# Mutating a nanobody against a Herbaspirillum DUF3892 protein

The target is a DUF3892 domain-containing protein from Herbaspirillum, possibly just one domain of it, and the binder is a 124-residue nanobody.

Target sequence: MPIIRVITAVNYNKQGNVQYVRWGLANTDTNRWMAAPSESHVIHVLEALKYGEEVWTVFADGDKIVPGPRVQAVKLRPGLKTIALQHPEGEEPAHTLERMAVF

Starting nanobody: EVQLVESGGGLVRAGGSLRLSCAASLRTSSRLVHAIGWFRQDPGKEREFVAAINWNTGSTSYPDSVKGRFTISKDNARNAVYLQMNNLKPEDTAVYYCAVQFLFNEGYDGYDYWGQGTQVTVSS

In silico complex, binder last:
Amino acid sequence: MPIIRVITAVNYNKQGNVQYVRWGLANTDTNRWMAAPSESHVIHVLEALKYGEEVWTVFADGDKIVPGPRVQAVKLRPGLKTIALQHPEGEEPAHTLERMAVF
Amino acid sequence: EVQLVESGGGLVRAGGSLRLSCAASLRTSSRLVHAIGWFRQDPGKEREFVAAINWNTGSTSYPDSVKGRFTISKDNARNAVYLQMNNLKPEDTAVYYCAVQFLFNEGYDGYDYWGQGTQVTVSS
């Protein structure tokens, strides 16, 4: 399936947790957005993950787009979830959630 | 981390053939790959596009200078890309680089991760 969701920026609440994301629907075959990035509450990201959708990240480095990790749901506490970036090995994280573009 | 390693370069007579290989370590970034390409560079000149393959569709592209003589292909099982170069000419002498283009980067300036290069020398 060439269709994935891509988060380009995040927005934090006063407690330092992600509240909103800027994300779009991308086609990896055509290198184009099918739905341009727009702002959504993080609960919609969690819902997409629940239904098995792929959610990825990209980072900006000047005028270039740098690939980032896949997104996963994690528990903050019982009954409350948020997003985290997957770091499948023990390597130092260069592209972490707190380094994402902020809006 | 993305790593690209070229091999298969060398010295060949005009009219001969070489097959270049590019081993790609794409790890967690493979889903975001759009294309892998080959470029070449003579001393004192800008890099020249040689061939590209869309990573997901397998669609290929070439400039007129190599079309019909060069073929790019991929092996998904090995994460490898090949450049078959036939009917080589002295003008094909250059350092050949493979490079990867990730999603949302466009054009020849959108290849941001490069191998070390492999020398191809075509003698008359």

Every structure and binding outcome here comes from computer models of the pair, and none has been measured. Residues are numbered sequentially along each chain, not by an antibody scheme.

The nanobody engages the target with all three CDR loops. In CDR1, R31 forms a salt bridge with target E54, while S29 and L32 lie against target P67. CDR2 meets the target loop at T28 and D29. In CDR3, F102 also rests on target P67, L103 and F104 lie against a neighboring, partly nonpolar surface, and D112 pairs with target K64. Each variant is made from, and compared with, the best design so far.

## F102M

F102M, in CDR3, is predicted to bind worse. Methionine still touches target P67, but nearby F104 loses contact with target V58. A flat aromatic ring may fit proline better than a flexible chain does.

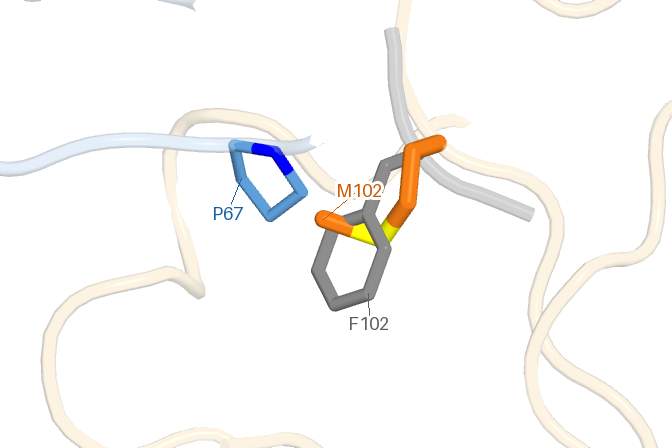
F102M beside target P67, with the old side chain in gray, the new one in orange and target residues in blue. Dashes in these pictures mark polar contacts in a single prediction; the text goes by what most predictions agree on, which may be fewer bonds.

## F104L

Changing F104 of CDR3 to leucine is predicted to be harmful. Phenylalanine reaches target V6, A26, W33, V58 and I65, of which leucine keeps only W33. The backbone hydrogen bond to target N31 survives, so the cost probably comes from lost nonpolar packing.

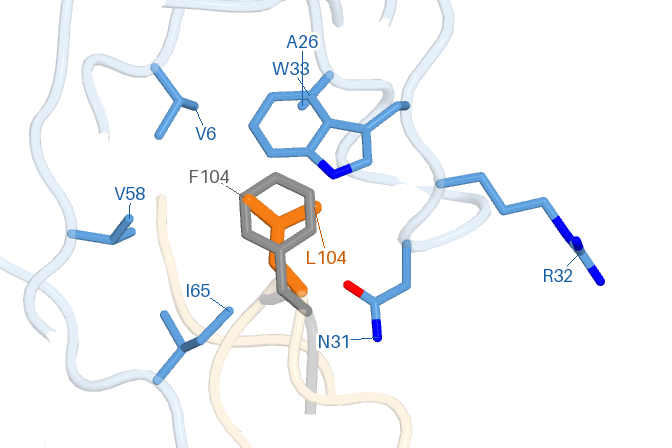
F104L among target V6, A26, W33, V58 and I65.

## R31M

R31M, in CDR1, is predicted to be damaging. Arginine hydrogen-bonds to target T28 and the backbone of target M1, pairs with target E54 and lies along target W56. Methionine preserves only the W56 contact, which suggests that a long side chain needs the charged tip as well.

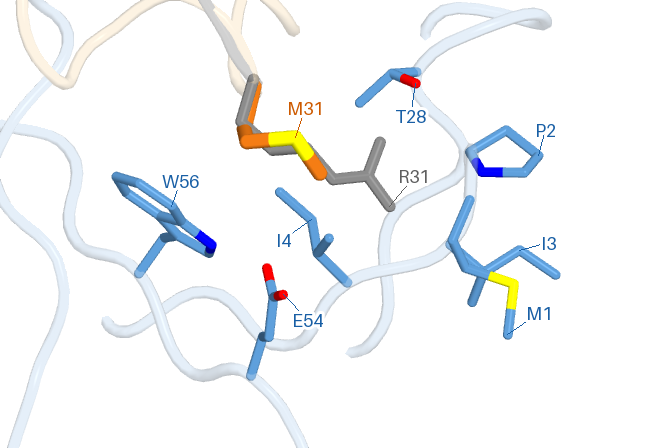
R31M with target M1, T28, E54 and W56.

## S29V

S29V, in CDR1, is predicted to be advantageous. Both residues touch target P67, but valine offers a more hydrophobic surface, which plausibly suits the proline ring. Hydrogen bonds also shift elsewhere, with the binder's H34 and N56 gaining bonds to target D29. This becomes the best design so far.

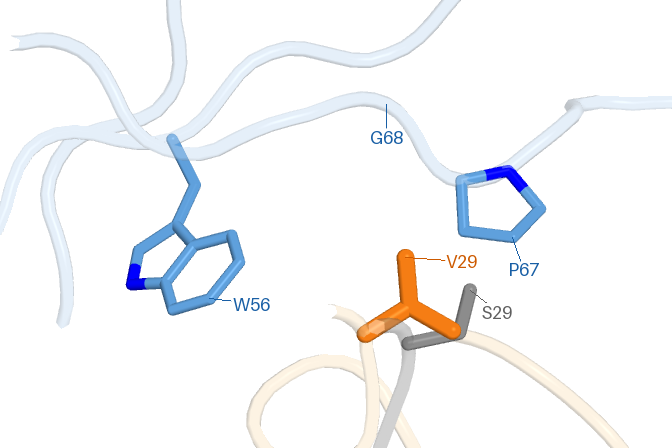
S29V near target W56, P67 and G68.

## E106G

The CDR3 mutation E106G is predicted to bind worse. Glutamate only grazes target N31, and glycine makes no lasting contact. Next door, the binder's N105 loses its backbone hydrogen bond to target N31, so the added flexibility may unsettle the loop.

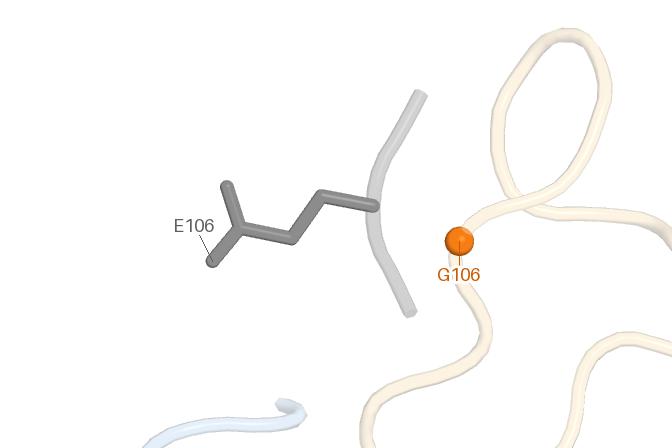
E106G with the old binder laid onto the new pose, and no target residue close enough to draw.

## V29W

Tryptophan in place of V29 is predicted to be harmful. It rests on target P67 as valine does and picks up no new partner, while the binder's N56 loses its hydrogen bond to target D29. The large ring may be more than this CDR1 site comfortably holds.

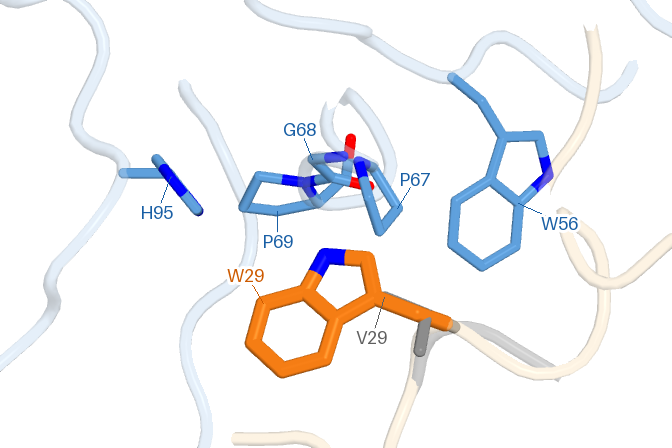
V29W with target W56, P67, G68, P69 and H95.

## Y113D

Y113D, in CDR3, is predicted to be damaging. Tyrosine brushes target V66 and P67, whereas aspartate has no stable contact. Such a small difference explains little, though a charge is probably a poor neighbor for these nonpolar residues.

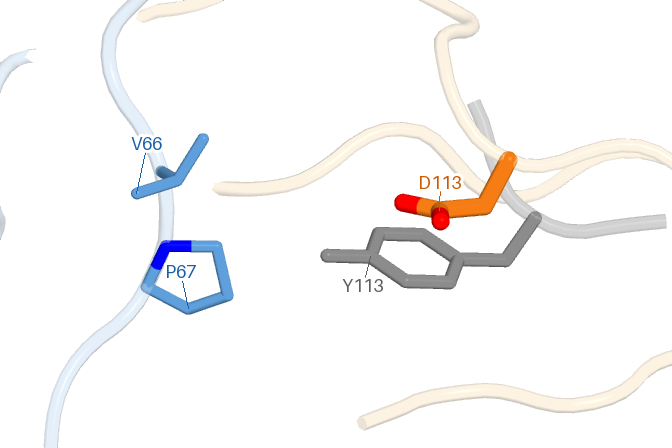
Y113D beside target V66 and P67.

## F102Y

Adding a hydroxyl through F102Y is predicted to worsen binding. The ring stays on target P67 and the hydroxyl finds no target partner, while the binder's N56 loses hydrogen bonds to target T28 and D29. Aromatic character alone seems insufficient here.

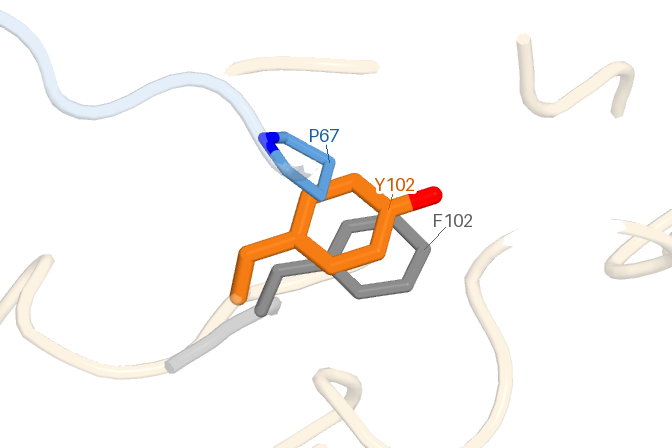
F102Y against target P67.

## R31Y

R31Y is predicted to bind far worse. The complex can no longer be modeled with confidence, so tyrosine's contacts are unknown. A neutral ring cannot reproduce arginine's salt bridge to target E54, and its bulk may add to the cost.

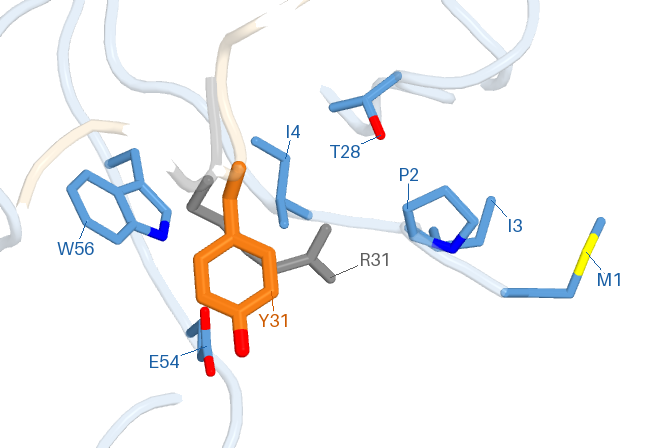
R31Y near target M1, I4, E54 and W56.

## L103E

L103E, in CDR3, is predicted to be severely damaging. Leucine sits against target A26, T28 and N31, and with glutamate no reliable binding arrangement emerges. A likely reason is the cost of burying a carboxylate where none of those neighbors can balance its charge.

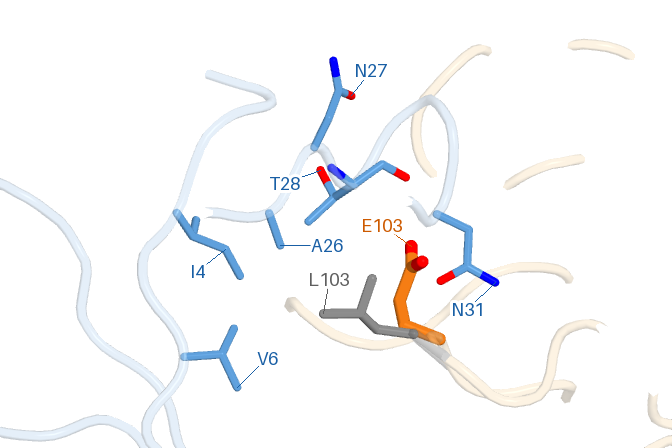
L103E among target A26, T28 and N31.

## R31H

Histidine at position 31 is predicted to be very harmful. It touches target W56 but gives up arginine's contacts with target M1, I4 and E54. Shorter and mostly uncharged, it apparently cannot span this site. Methionine also keeps only W56, so the contacts do not explain why histidine costs so much.

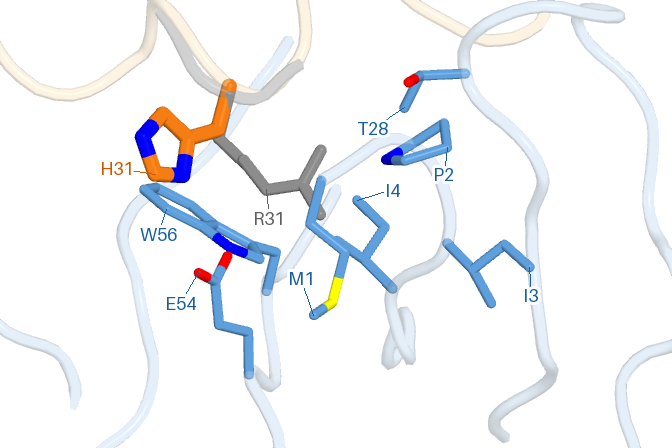
R31H with target M1, I4, E54 and W56.

## D112N

D112N, in CDR3, is predicted to be helpful. The salt bridge to target K64 gives way to a hydrogen bond with the backbone of target I65. Unlike aspartate, asparagine can donate a hydrogen bond, and gripping a strand's backbone may be worth more than pairing with a mobile lysine. The mutation joins S29V in the best design so far.

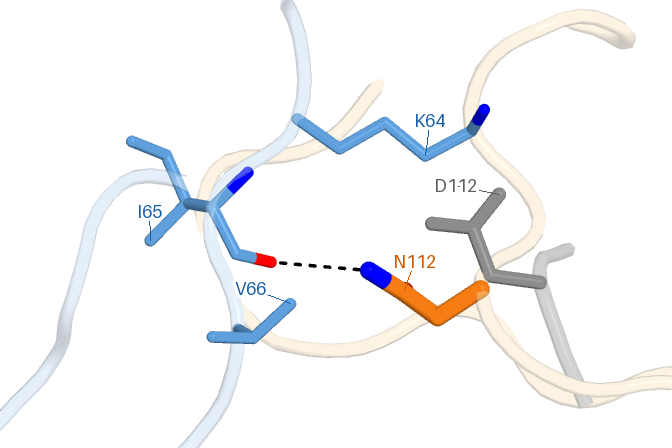
D112N beside target K64, I65 and V66.

## F104D

With F104D, binding is predicted to be far worse. Phenylalanine's packing on target V6, A26, W33, V58 and I65 is replaced by an arrangement too uncertain to interpret. Aspartate is small and charged, so it probably fails to cover this hydrophobic patch and pays heavily to shed water.

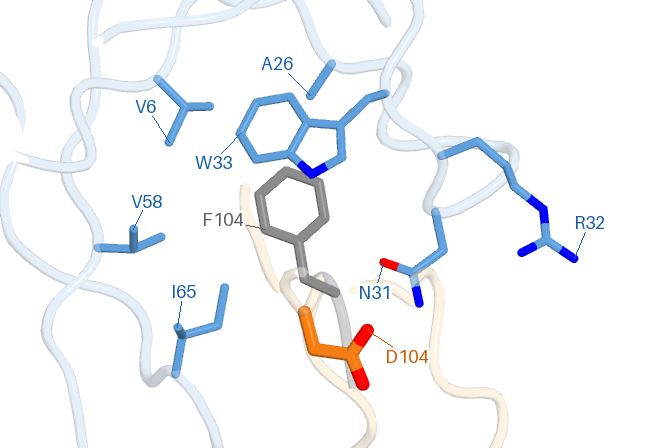
F104D with target V6, A26, W33, V58 and I65.

## F102I

F102I is predicted to be damaging. Isoleucine keeps the contact with target P67, but F104 loses target V58, as it does with methionine here. Since every residue tried touches the proline, the preference for phenylalanine seems to lie in finer details of shape.

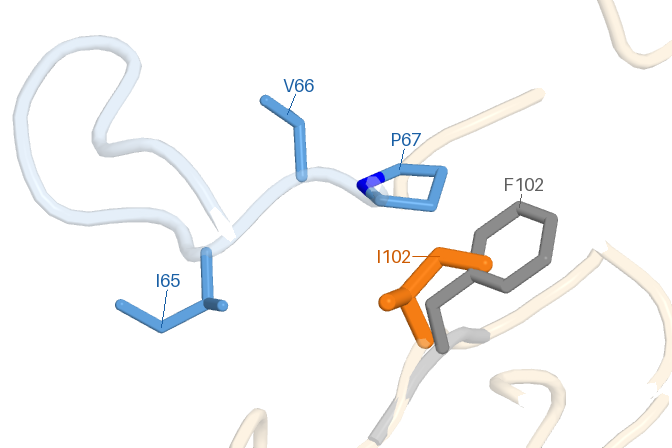
F102I near target I65, V66 and P67.

## Y111H

The CDR3 variant Y111H is predicted to bind worse. Both rings make only glancing contact with target K64, and the binder's H34 even gains hydrogen bonds to the target's T28 and D29 backbone. The contacts do not account for this outcome.

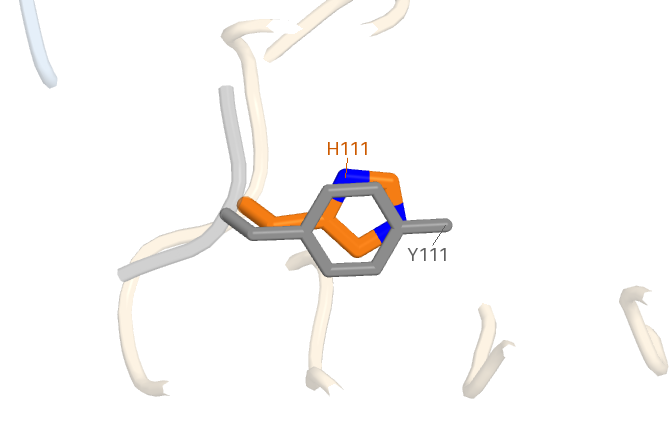
Y111H, with no target residue near enough to be drawn.

## T57G

T57G, in CDR2, is predicted to be advantageous. Threonine leans on target D29, whereas glycine hydrogen-bonds to it through the binder's backbone. H34 of the binder also regains its bonds to the target's T28 and D29 backbone. Removing the side chain may let the two loops settle together. The best design so far now carries S29V, D112N and T57G.

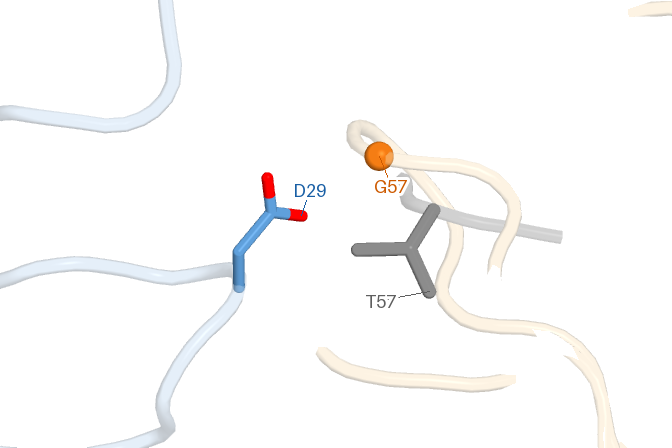
T57G beside target D29.

## V29I

V29I is predicted to be tolerated, with essentially no change in binding. Isoleucine meets target P67 just as valine does, and other contacts hold steady. A compact, branched hydrophobic residue appears sufficient, and valine stays.

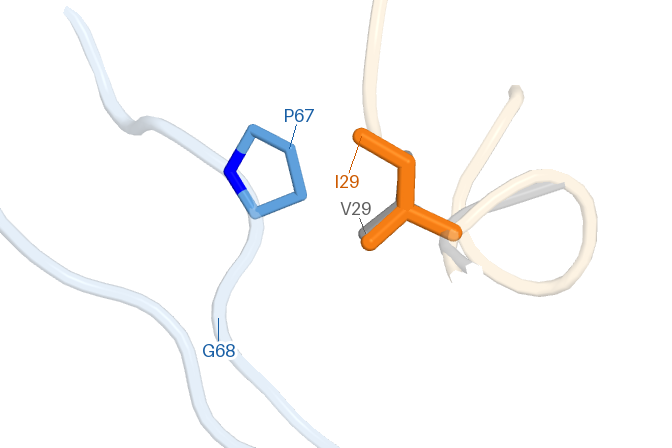
V29I near target P67 and G68.

## F104Y

F104Y is predicted to be severely harmful. Tyrosine keeps target A26 and W33 and the backbone bond to target N31, but loses target I65 and packs against target N31 and R32 instead. The hydroxyl may fit poorly in the nonpolar patch and displace the ring.

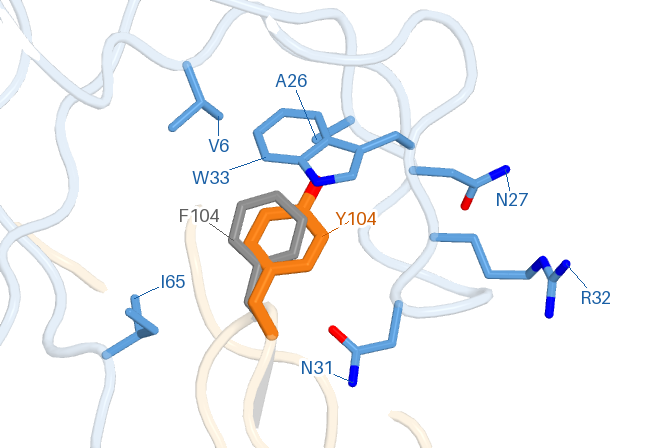
F104Y among target A26, N31, R32, W33 and I65.

## F104L in the updated design

On this background, F104L is predicted to be harmless, binding about as well as the best design so far. Leucine again keeps target W33 and the backbone bond to target N31, while losing target A26 and I65. Phenylalanine no longer reaches target V6 or V58 in this design, so there may be less to lose than in the starting one. The mutation is not carried forward.

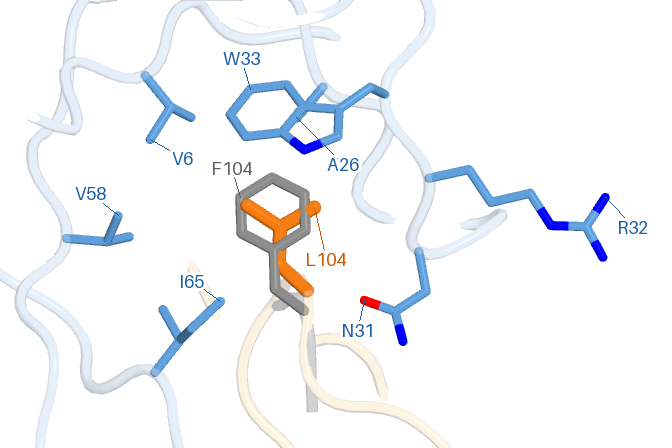
F104L in the updated design, with target A26, N31, W33 and I65.

## The final design

The best design overall combines S29V, T57G and D112N, and is predicted to bind far better than the start, with a confidently modeled interface.

Final nanobody: EVQLVESGGGLVRAGGSLRLSCAASLRTVSRLVHAIGWFRQDPGKEREFVAAINWNGGSTSYPDSVKGRFTISKDNARNAVYLQMNNLKPEDTAVYYCAVQFLFNEGYDGYNYWGQGTQVTVSS

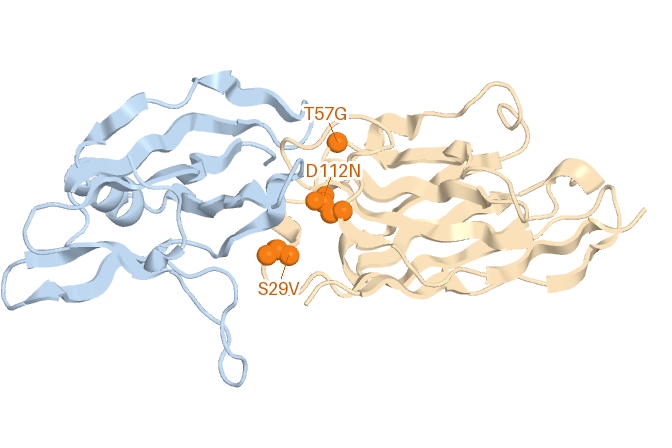
The whole final complex, with the target in pale blue, the binder in pale orange and the side chains that differ from the start as orange spheres.

## What this target wants from a binder

The predictions favor an interface carried by binder positions 31, 103 and 104. Position 31 calls for arginine, which pairs with target E54, bonds to the backbone near the target's N-terminus and lies on target W56. Position 103 suits leucine against target A26, T28 and N31. Position 104 needs a nonpolar side chain on target W33. Phenylalanine is the dependable choice, and leucine matches it only in the later design.

Around target P67, the models prefer phenylalanine at binder position 102 and valine or isoleucine at 29. They also reward hydrogen bonds involving backbone atoms, from glycine at 57 to target D29 and from asparagine at 112 to target I65, the latter even at the expense of a salt bridge.

The predictions argue against replacing the binder's R31, placing acidic residues at 103 or 104, adding a ring hydroxyl at 102 or 104, and putting tryptophan at 29. They also favor keeping the binder's E106, Y111 and Y113, a reminder that a residue with little target contact is not necessarily free to change.